Biochemist: The target is 2-amino-thiazoline-4-carboxylic acid hydrolase from Alphaproteobacteria: MNSDIPILHRREIEARVIQPIYKEMVEAFGKKAALEVLSRAIASDAIVHGKNCAETQEGKNDIAGFVELFKLWTAEEALTIDLLEETNHVLSFNVTRCRYAEMYDKMGISEIGAVLSCGRDGNFCKGYNPDLTLERSQTIMRGASFCDFRYQLIDEEEDFTEE

The starting nanobody, numbered sequentially, is: QVQLQESGGGSVQAGGSLKLSCAASGRILIIILMGWFRQAPGQDREFVATIFINGLPVYADSVKGRFTISRDNAKNTGYLQMNSLKPEDTAVYYCAAIILLDLKKLKFKAYWGQGTQVTVSS

Here is the predicted structure of the unmutated complex.
Amino acid sequence: MNSDIPILHRREIEARVIQPIYKEMVEAFGKKAALEVLSRAIASDAIVHGKNCAETQEGKNDIAGFVELFKLWTAEEALTIDLLEETNHVLSFNVTRCRYAEMYDKMGISEIGAVLSCGRDGNFCKGYNPDLTLERSQTIMRGASFCDFRYQLIDEEEDFTEE
Amino acid sequence: QVQLQESGGGSVQAGGSLKLSCAASGRILIIILMGWFRQAPGQDREFVATIFINGLPVYADSVKGRFTISRDNAKNTGYLQMNSLKPEDTAVYYCAAIILLDLKKLKFKAYWGQGTQVTVSS
């Protein structure tokens, strides 16, 4: 795997360059347009990242494969996770501490932290495996006490021979 | 000292095409992002499309699939190919760019063009 650095480090490097660009976008375009452009760019990058991981990963792009990839996100205890369920079709956990949020706060860019990190999570799934979906109703980035990650692998399409 | 000059605007019938250009001139180190915004009379300026230095395009939903943004970094020029034009695309189109001014300080600044009129008739 070519991308072996912890994702927390990767996000810090990205944020250090994005911060001054974002400030200029806000000044020039206004906050609403700046956030819209940034959000779309990050979402697009996340989809590409998921596709690349799926293409380079050995084996199936399933729950077990995703859990292995996710270790890059949790490396160096970047997330404190409360595992609720892990099967071949379901992965559910809560994040009770998010060092990505703490990092963005220290940098003074908390307002775009959800865009830079949380906004990637569902889009990564789209790129990695279209049948892997994420539901999440709250995040620490947006003020909740925990993030409620609920992944489902919808791979049980019936093989119909009655046509 | 940096200036952006749009060209390629004009009048076209619905379903037609236009190609806008935005040429940047002056003391330019690196153009990080180029894009277009548009403003119809009595309305707020609206995001249309942007393209990052690495070629990543971003589009507003209202133009996705119909407009294509590109850039030629050697010429410091961005392009907006507008196909399948509709009357609601009628607006003044403004080019914008985020330009790196100082590599050591990571200082960026935004620049705007004067705008070019696009009119799409039924």
């Amino acid at each position: 795997m070519n991308s072996d650095i912890p994702i927390l480090h990767r996000r810090e490097i990205e944020a250090r360059v994005i911060q001054p660009i974002y400030k200029e976008m806000v000044e020039a375009f206004g906050k609403k347009a700046a956030l819209e452009v940034l959000s779309r760019a990050i979402a697009s990058d996340a989809i590409v990242h998921g596709k690349n991981c799926a293409e380079t990963q050995e084996g199936k792009n399933d729950i077990a494969g995703f859990v292995e990839l996710f270790k890059l996100w949790t490396a160096e205890e970047a997330l404190t996770i409360d595992l609720l369920e892990e099967t071949n079709h379901v992965l559910s956990f809560n994040v009770t501490r998010c060092r990505y949020a703490e990092m963005y706060d220290k940098m003074g860019i908390s307002e775009i932290g959800a865009v830079l990190s949380c906004g990637r999570d569902g889009n990564f799934c789209k790129g990695y495996n279209p049948d892997l979906t994420l539901e999440r109703s709250q995040t620490i980035m947006r003020g909740a006490s925990f993030c409620d990650f609920r992944y489902q692998l919808i791979d049980e399409e019936e093989d119909f021979t009655e046509e | 000292q940096v200036q952006l000059q749009e060209s390629g605007g004009g009048s076209v019938q619905a379903g037609g095409s236009l190609k806008l250009s935005c040429a940047a001139s002056g003391r330019i180190l690196i153009i990080i992002l180029m894009g277009w915004f548009r403003q119809a009379p009595g309305q707020d300026r609206e995001f249309v499309a942007t393209i990052f230095i690495n070629g990543l395009p971003v589009y507003a939903d209202s133009v996705k699939g119909r407009f294509t943004i590109s850039r030629d970094n050697a010429k410091n020029t961005g392009y907006l190919q507008m196909n399948s034009l509709k009357p609601e695309d009628t607006a003044v189109y403004y080019c914008a760019a985020i330009i790196l001014l100082d590599l050591k300080k990571l200082k960026f600044k935004a620049y705007w063009g004067q705008g070019t009129q696009v009119t799409v008739s039924s």

Structural biologist: Every structure and effect on binding here is computed, not measured.

Biochemist: Could editing the binder's valine 58 to isoleucine and phenylalanine 108 to aspartate boost predicted binding?

Structural biologist: No, it likely reduces binding. Val58, in CDR2, rests against the target's Arg40 and Ala41, and Phe108, in CDR3, covers its Pro20 and Ile21. The variant has no reliable placement. Putting a charge on that nonpolar patch may be costly, but this trial can't separate the edits.

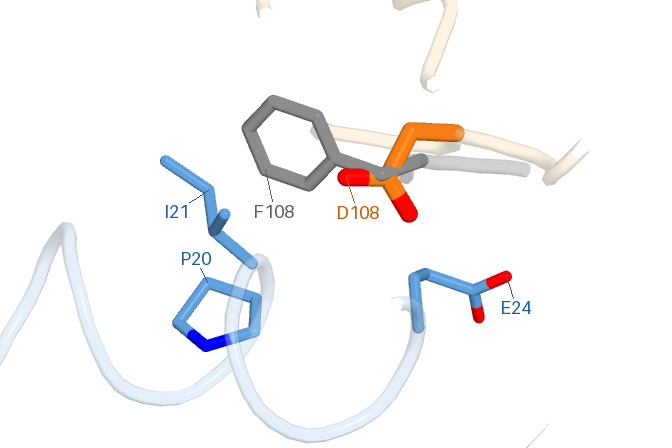
Phenylalanine 108 to aspartate, overlaid on the earlier pose near the target's Pro20, Ile21 and Glu24, with the old side chain gray, the new one orange and target residues blue. Throughout, dashed lines are the polar contacts of just the one model drawn; the description keeps to bonds found in a majority of the models.

Biochemist: Suppose we change isoleucine 32 to phenylalanine and valine 58 to leucine. Is that a predicted upgrade?

Structural biologist: No, a predicted downgrade. Ile32, in CDR1, only grazes the target's Ile21, while Val58 meets its Arg40 and Ala41. Both replacements are hydrophobic but larger and differently shaped. Either might fit poorly, though the pose is too uncertain to tell.

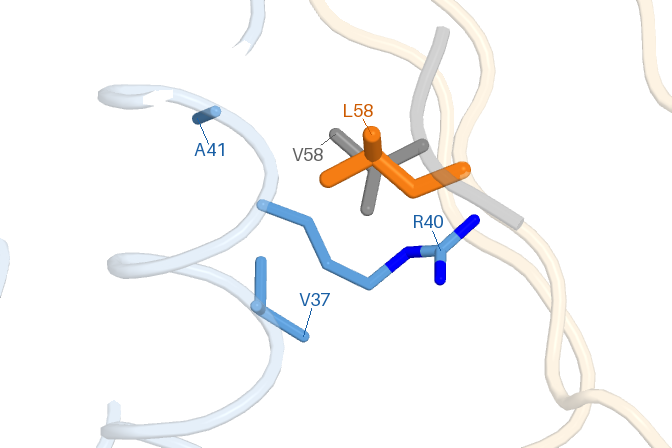
Valine 58 to leucine, near the target's Val37, Arg40 and Ala41.

Biochemist: Does threonine 50 to aspartate, with alanine 96 to valine, cost any predicted binding?

Structural biologist: Yes, the prediction is a loss. Thr50, in CDR2, sits on the target's Val37, and Ala96, in CDR3, on its Phe29. No dependable pose emerges for the variant. Aspartate may be hard to bury against valine, or the larger residue at 96 may crowd the ring.

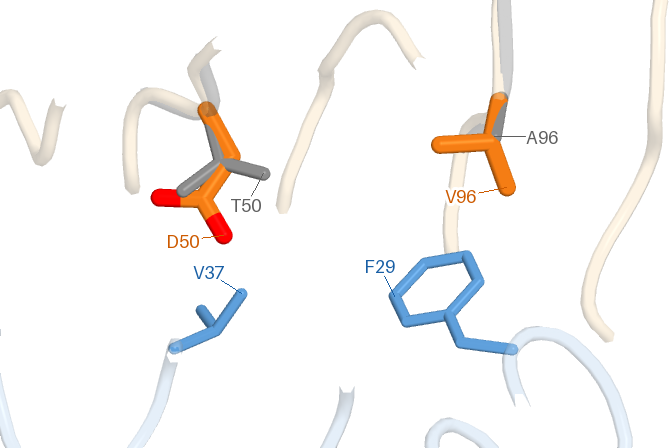
Threonine 50 to aspartate and alanine 96 to valine, overlaid on the earlier pose near the target's Phe29 and Val37.

Biochemist: With threonine 50 to tryptophan and phenylalanine 52 to methionine, would the modelled grip loosen?

Structural biologist: Yes, it is expected to loosen. These CDR2 residues contact the target's Val37 and Ala41, respectively, and the variant's placement is unclear. Tryptophan may be too bulky, while methionine trades a rigid ring for a flexible chain. Either could be responsible.

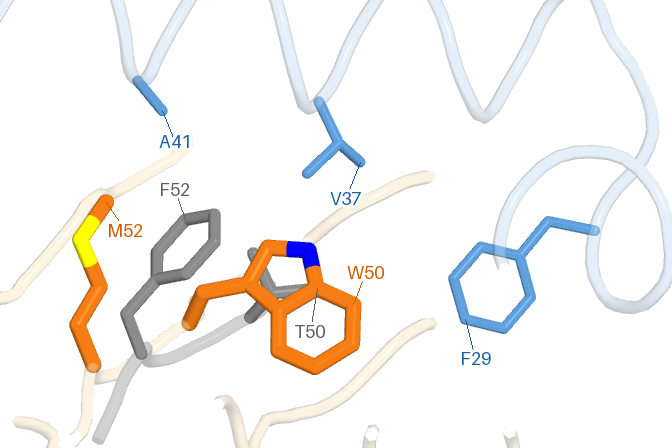
Threonine 50 to tryptophan and phenylalanine 52 to methionine, near the target's Phe29, Val37 and Ala41.

Biochemist: Could phenylalanine 108 to asparagine, alone, improve predicted binding?

Structural biologist: No, binding likely falls. The ring covering the target's Pro20 and Ile21 gives way to a small polar amide, and the pose becomes unreliable. Even an uncharged substitute fares worse, suggesting that this patch needs nonpolar cover.

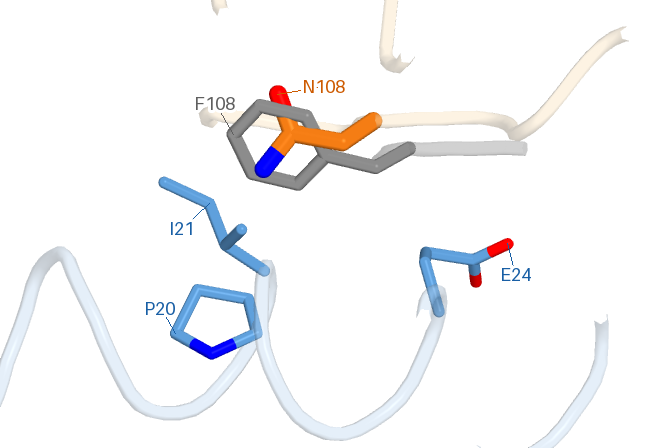
Phenylalanine 108 to asparagine, near the target's Pro20, Ile21 and Glu24.

Biochemist: Suppose we swap alanine 96 to phenylalanine and phenylalanine 108 to tryptophan. Would the prediction improve?

Structural biologist: No, it is a computed downgrade. Both edits add aromatic bulk at existing contacts, 96 against the target's Phe29 and 108 against its Pro20 and Ile21. Crowding is plausible, but without a trustworthy pose I can't locate it.

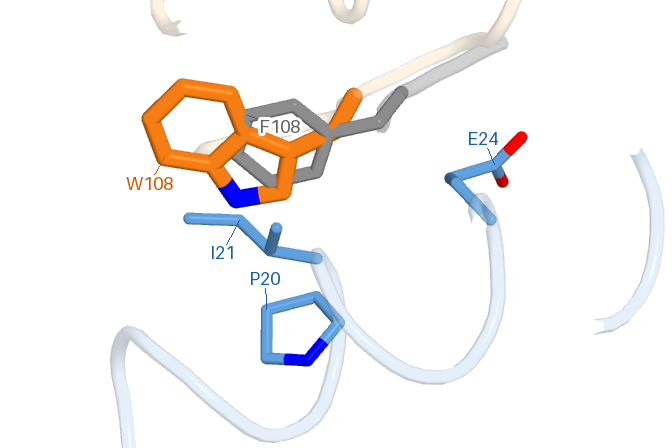
Phenylalanine 108 to tryptophan, near the target's Pro20, Ile21 and Glu24.

Biochemist: Is there a predicted cost to leucine 33 to glycine plus valine 58 to glycine?

Structural biologist: Yes, binding is likely lost. Leu33, in CDR1, brushes the target's Val37, and Val58 lies against its Arg40 and Ala41. Glycine removes both side chains and frees the backbone, which may explain why no convincing pose remains. The starting design is still the incumbent.

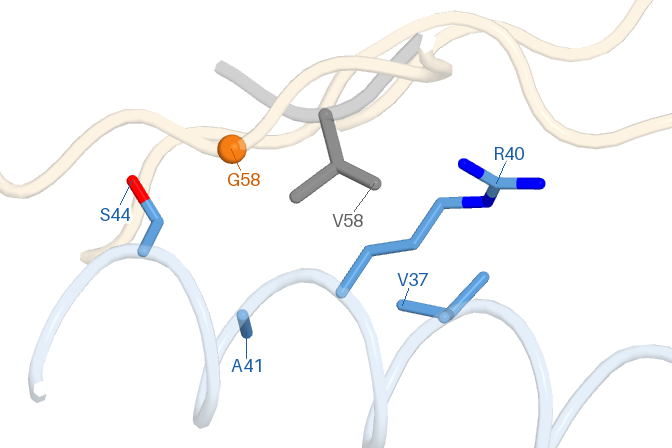
Valine 58 to glycine, near the target's Val37, Arg40, Ala41 and Ser44.

Biochemist: With tyrosine 59 to glutamate and alanine 110 to histidine, would the binder lose its modelled grip?

Structural biologist: No, its predicted grip tightens greatly, and this becomes the incumbent. In CDR3, Ala110 offers a backbone hydrogen bond to the target's Glu24. His110 keeps that, adds another hydrogen bond to Glu24, and lies against the target's Glu27 and Ala28. In CDR2, Tyr59 has a backbone hydrogen bond to the target's Arg40, whereas Glu59 only skims it here.

Elsewhere, the binder's Leu33 gains the target's Met25 and its Phe52 gains the target's Val37, while its Ala96 leaves the target's Phe29. Histidine, a ring that can donate a hydrogen bond, suits this acidic stretch, but neither edit is tested alone, so the credit belongs to the pair.

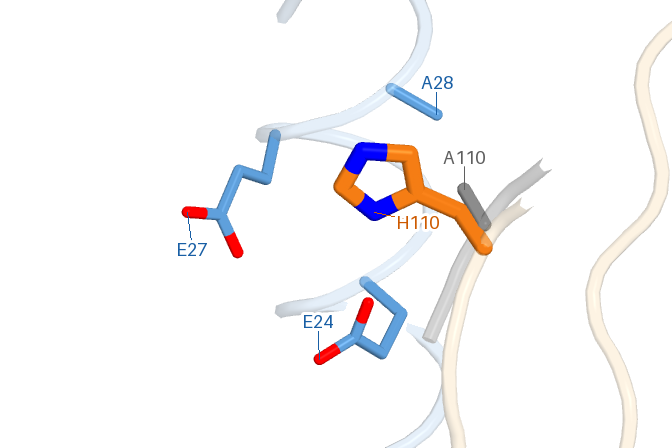
Alanine 110 to histidine, near the target's Glu24, Glu27 and Ala28.

Biochemist: Could leucine 56 to proline strengthen predicted binding?

Structural biologist: No, binding likely stays level, so the incumbent stands. Leu56, in CDR2, now touches the target's Ala41 and Ser44. Proline keeps only Ser44, and the binder's Phe52 loses the target's Val37. Those particular contacts seem dispensable, or proline's rigidity may compensate.

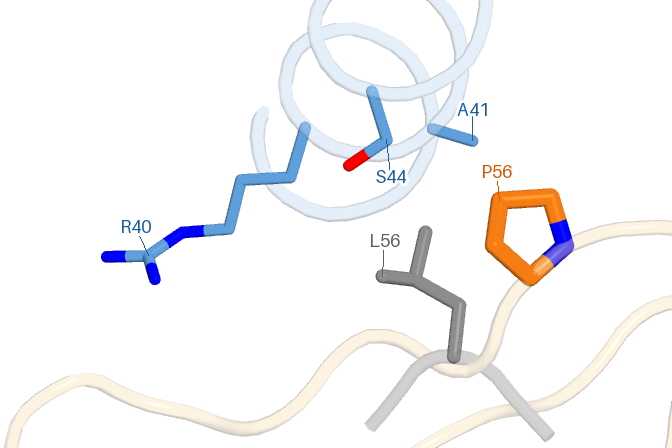
Leucine 56 to proline, near the target's Arg40, Ala41 and Ser44.

Biochemist: Suppose we change lysine 109 to tyrosine. Is that an expected upgrade?

Structural biologist: No, an expected downgrade. Either residue at this CDR3 position makes only glancing contact with the target's Glu24, so the contacts don't explain it. Losing a positive charge near an acidic surface is one possibility.

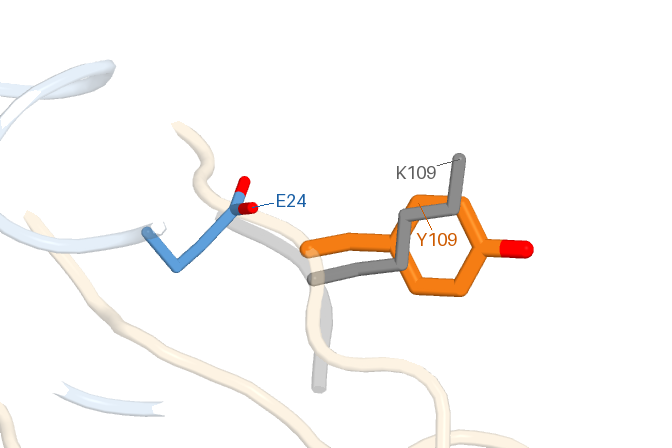
Lysine 109 to tyrosine, near the target's Glu24.

Biochemist: Does threonine 50 to valine cost anything in the prediction?

Structural biologist: No, it gains predicted binding and joins the incumbent. Both residues sit on the target's Val37. Valine has nearly threonine's shape, with a methyl replacing the hydroxyl, so it probably matches that nonpolar neighbor better without needing more room. That also fits the earlier losses with aspartate and tryptophan, although each came with another edit.

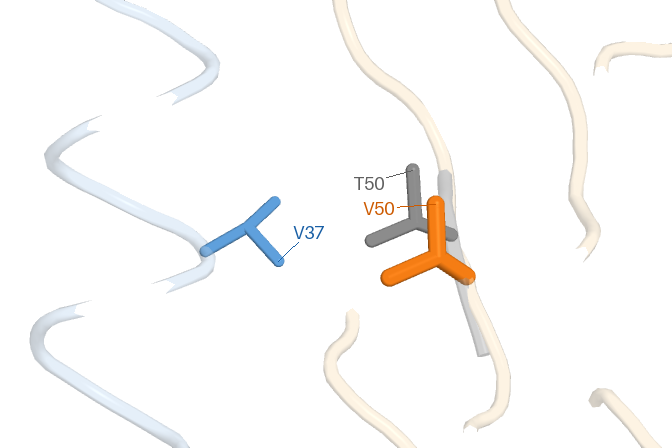
Threonine 50 to valine, near the target's Val37.

Biochemist: Would leucine 56 to methionine, with isoleucine 98 to tryptophan, loosen the modelled grip?

Structural biologist: Yes, it is predicted to loosen sharply. Leu56 meets the target's Ala41 and Ser44, while Ile98, in CDR3, nestles against its Glu24 and Met25. The variant can't be placed reliably. Since 56 tolerates proline, I suspect tryptophan's bulk, but the pair doesn't prove it.

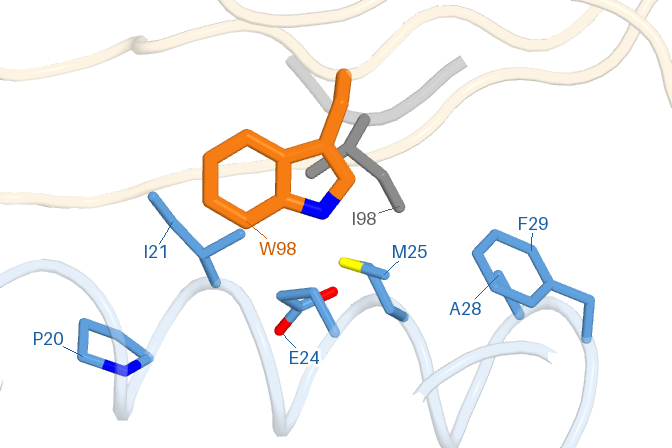
Isoleucine 98 to tryptophan, near the target's Ile21, Glu24, Met25 and Phe29.

Biochemist: Could isoleucine 98 to leucine raise predicted binding?

Structural biologist: No, it likely lowers it. Leucine keeps the target's Glu24 but trades its Met25 for its Ile21. The binder's Ile32 also loses the target's Ile21, and framework Trp112 loses the target's Ala28. These side chains are isomers, so where the chain branches seems to matter, perhaps for seating neighboring residues too.

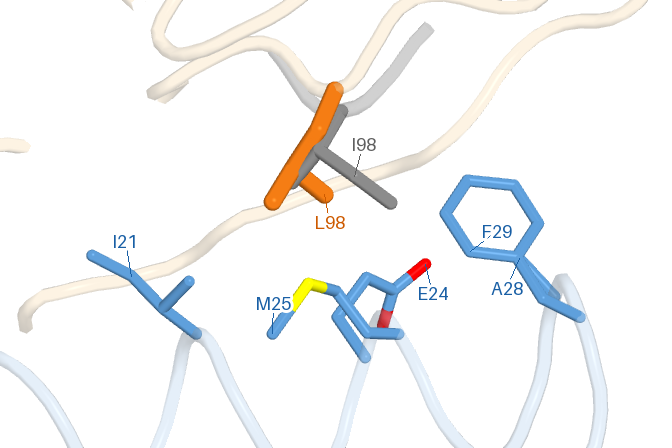
Isoleucine 98 to leucine, near the target's Ile21, Glu24, Met25 and Ala28.

Biochemist: Suppose we make lysine 109 to arginine and histidine 110 to alanine. Is the prediction better?

Structural biologist: No, a modelled downgrade. Arginine, like lysine, only grazes the target's Glu24. Ala110 loses both hydrogen bonds to Glu24 and the contact with the target's Glu27, and scarcely reaches its Ala28. The binder's Leu33 and Ile98 pick up the target's Phe29, but its Ile32 and Phe108 lose the target's Ile21 and Glu24, respectively. This supports a role for histidine, though arginine may contribute to the decline.

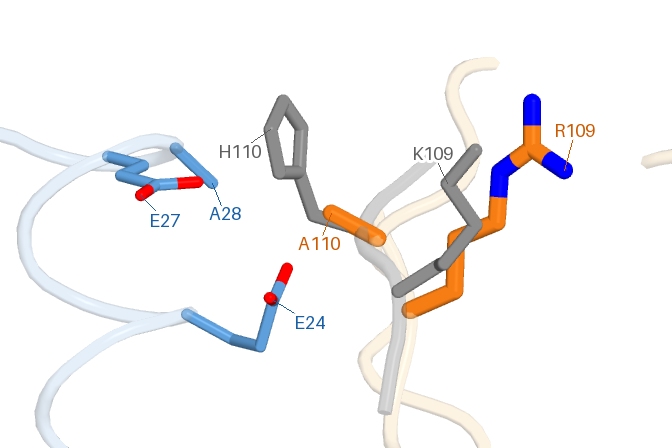
Histidine 110 to alanine and lysine 109 to arginine, near the target's Glu24, Glu27 and Ala28.

Biochemist: Does valine 58 to isoleucine, with leucine 101 to isoleucine, cost predicted binding?

Structural biologist: No, the prediction is a gain, and both edits enter the incumbent. Val58 by now contacts just the target's Arg40, whereas isoleucine, one carbon larger, spans its Val37, Arg40 and Ala41. Position 101, in CDR3, has no consistent target contact either way. That makes 58 the likelier contributor, though an indirect effect from 101 is possible. It also suggests that aspartate at 108 was the trouble in the first trial, albeit on a different background.

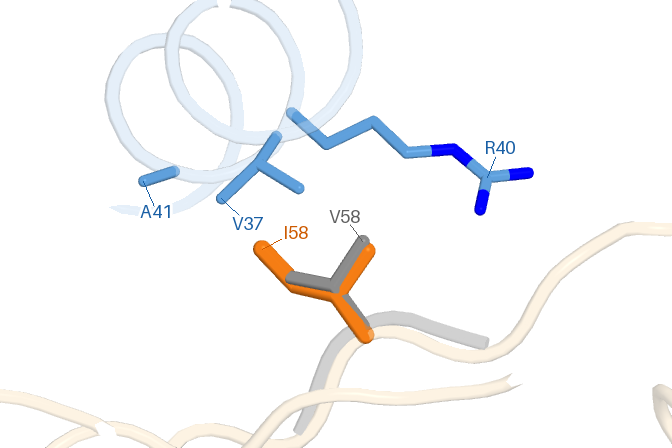
Valine 58 to isoleucine, near the target's Val37, Arg40 and Ala41.

Biochemist: With isoleucine 98 to arginine, would the modelled grip slip?

Structural biologist: Yes, a large loss is predicted. Isoleucine's fit against the target's Glu24 and Met25 gives way to an unresolved pose. A nearby glutamate might seem to invite arginine, but together with leucine and tryptophan, this points to a snug site that prefers isoleucine's compact, nonpolar shape.

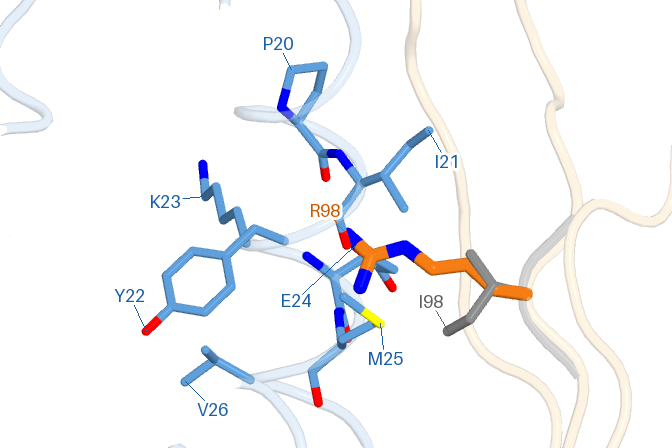
Isoleucine 98 to arginine, overlaid on the earlier pose near the target's Pro20, Ile21, Glu24 and Met25.

Biochemist: Could phenylalanine 108 to leucine boost predicted binding?

Structural biologist: No, it likely weakens it. Both residues contact the target's Pro20, Ile21 and Glu24, so the contacts alone give no explanation. Leucine holds a pose where asparagine did not on the starting design, but phenylalanine's broad, flat ring may cover the patch better.

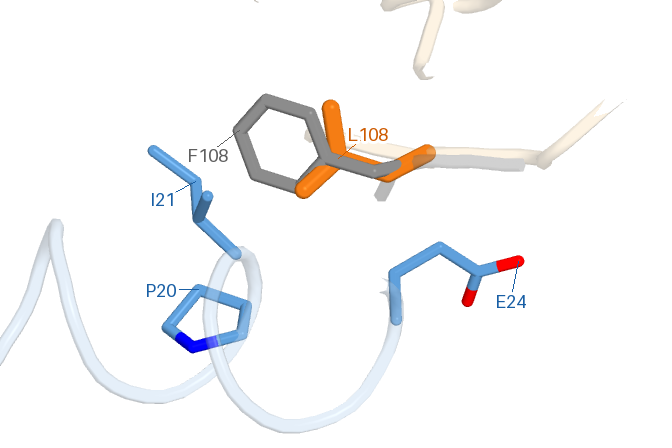
Phenylalanine 108 to leucine, near the target's Pro20, Ile21 and Glu24.

Biochemist: Which design comes out best overall?

Structural biologist: The incumbent carrying Val50, Ile58, Glu59, Ile101 and His110. It is predicted to bind far better than the start, with a confidently modelled interface: QVQLQESGGGSVQAGGSLKLSCAASGRILIIILMGWFRQAPGQDREFVAVIFINGLPIEADSVKGRFTISRDNAKNTGYLQMNSLKPEDTAVYYCAAIILIDLKKLKFKHYWGQGTQVTVSS

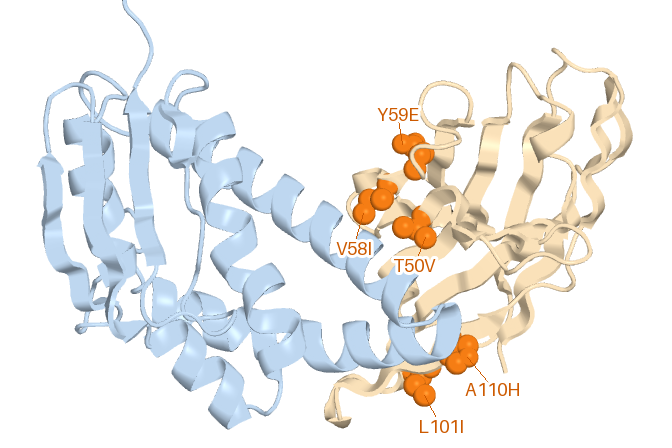
The final complex, with the target pale blue, the binder pale orange and side chains that differ from the start as orange spheres.

Biochemist: What does this target want from a binder?

Structural biologist: The predictions favor close nonpolar packing across its helices, with a few polar anchors. In CDR3, they favor phenylalanine at 108 over the target's Pro20 and Ile21, isoleucine at 98 against its Glu24 and Met25, and histidine at 110 hydrogen bonding to its Glu24. In CDR2, they favor small, nonpolar valine at 50 on the target's Val37, and probably isoleucine at 58 across its Val37, Arg40 and Ala41, with Phe52 alongside.

In the final model, the binder's Glu59 backbone hydrogen bonds to the target's Arg40, and its Asp61 forms a salt bridge there. Framework Phe37 and Trp112 cover the target's Phe29, and framework Phe47 meets its Glu36 and Val37. Those framework residues go untested.

Position 56 tolerates proline, but the predictions disfavor a smaller or polar side chain at 108, leucine or arginine at 98, and tyrosine at 109. On the weaker evidence of paired edits, they also argue against charge at 50, glycine at 33 and 58, and extra bulk at 50, 96, 98 and 108.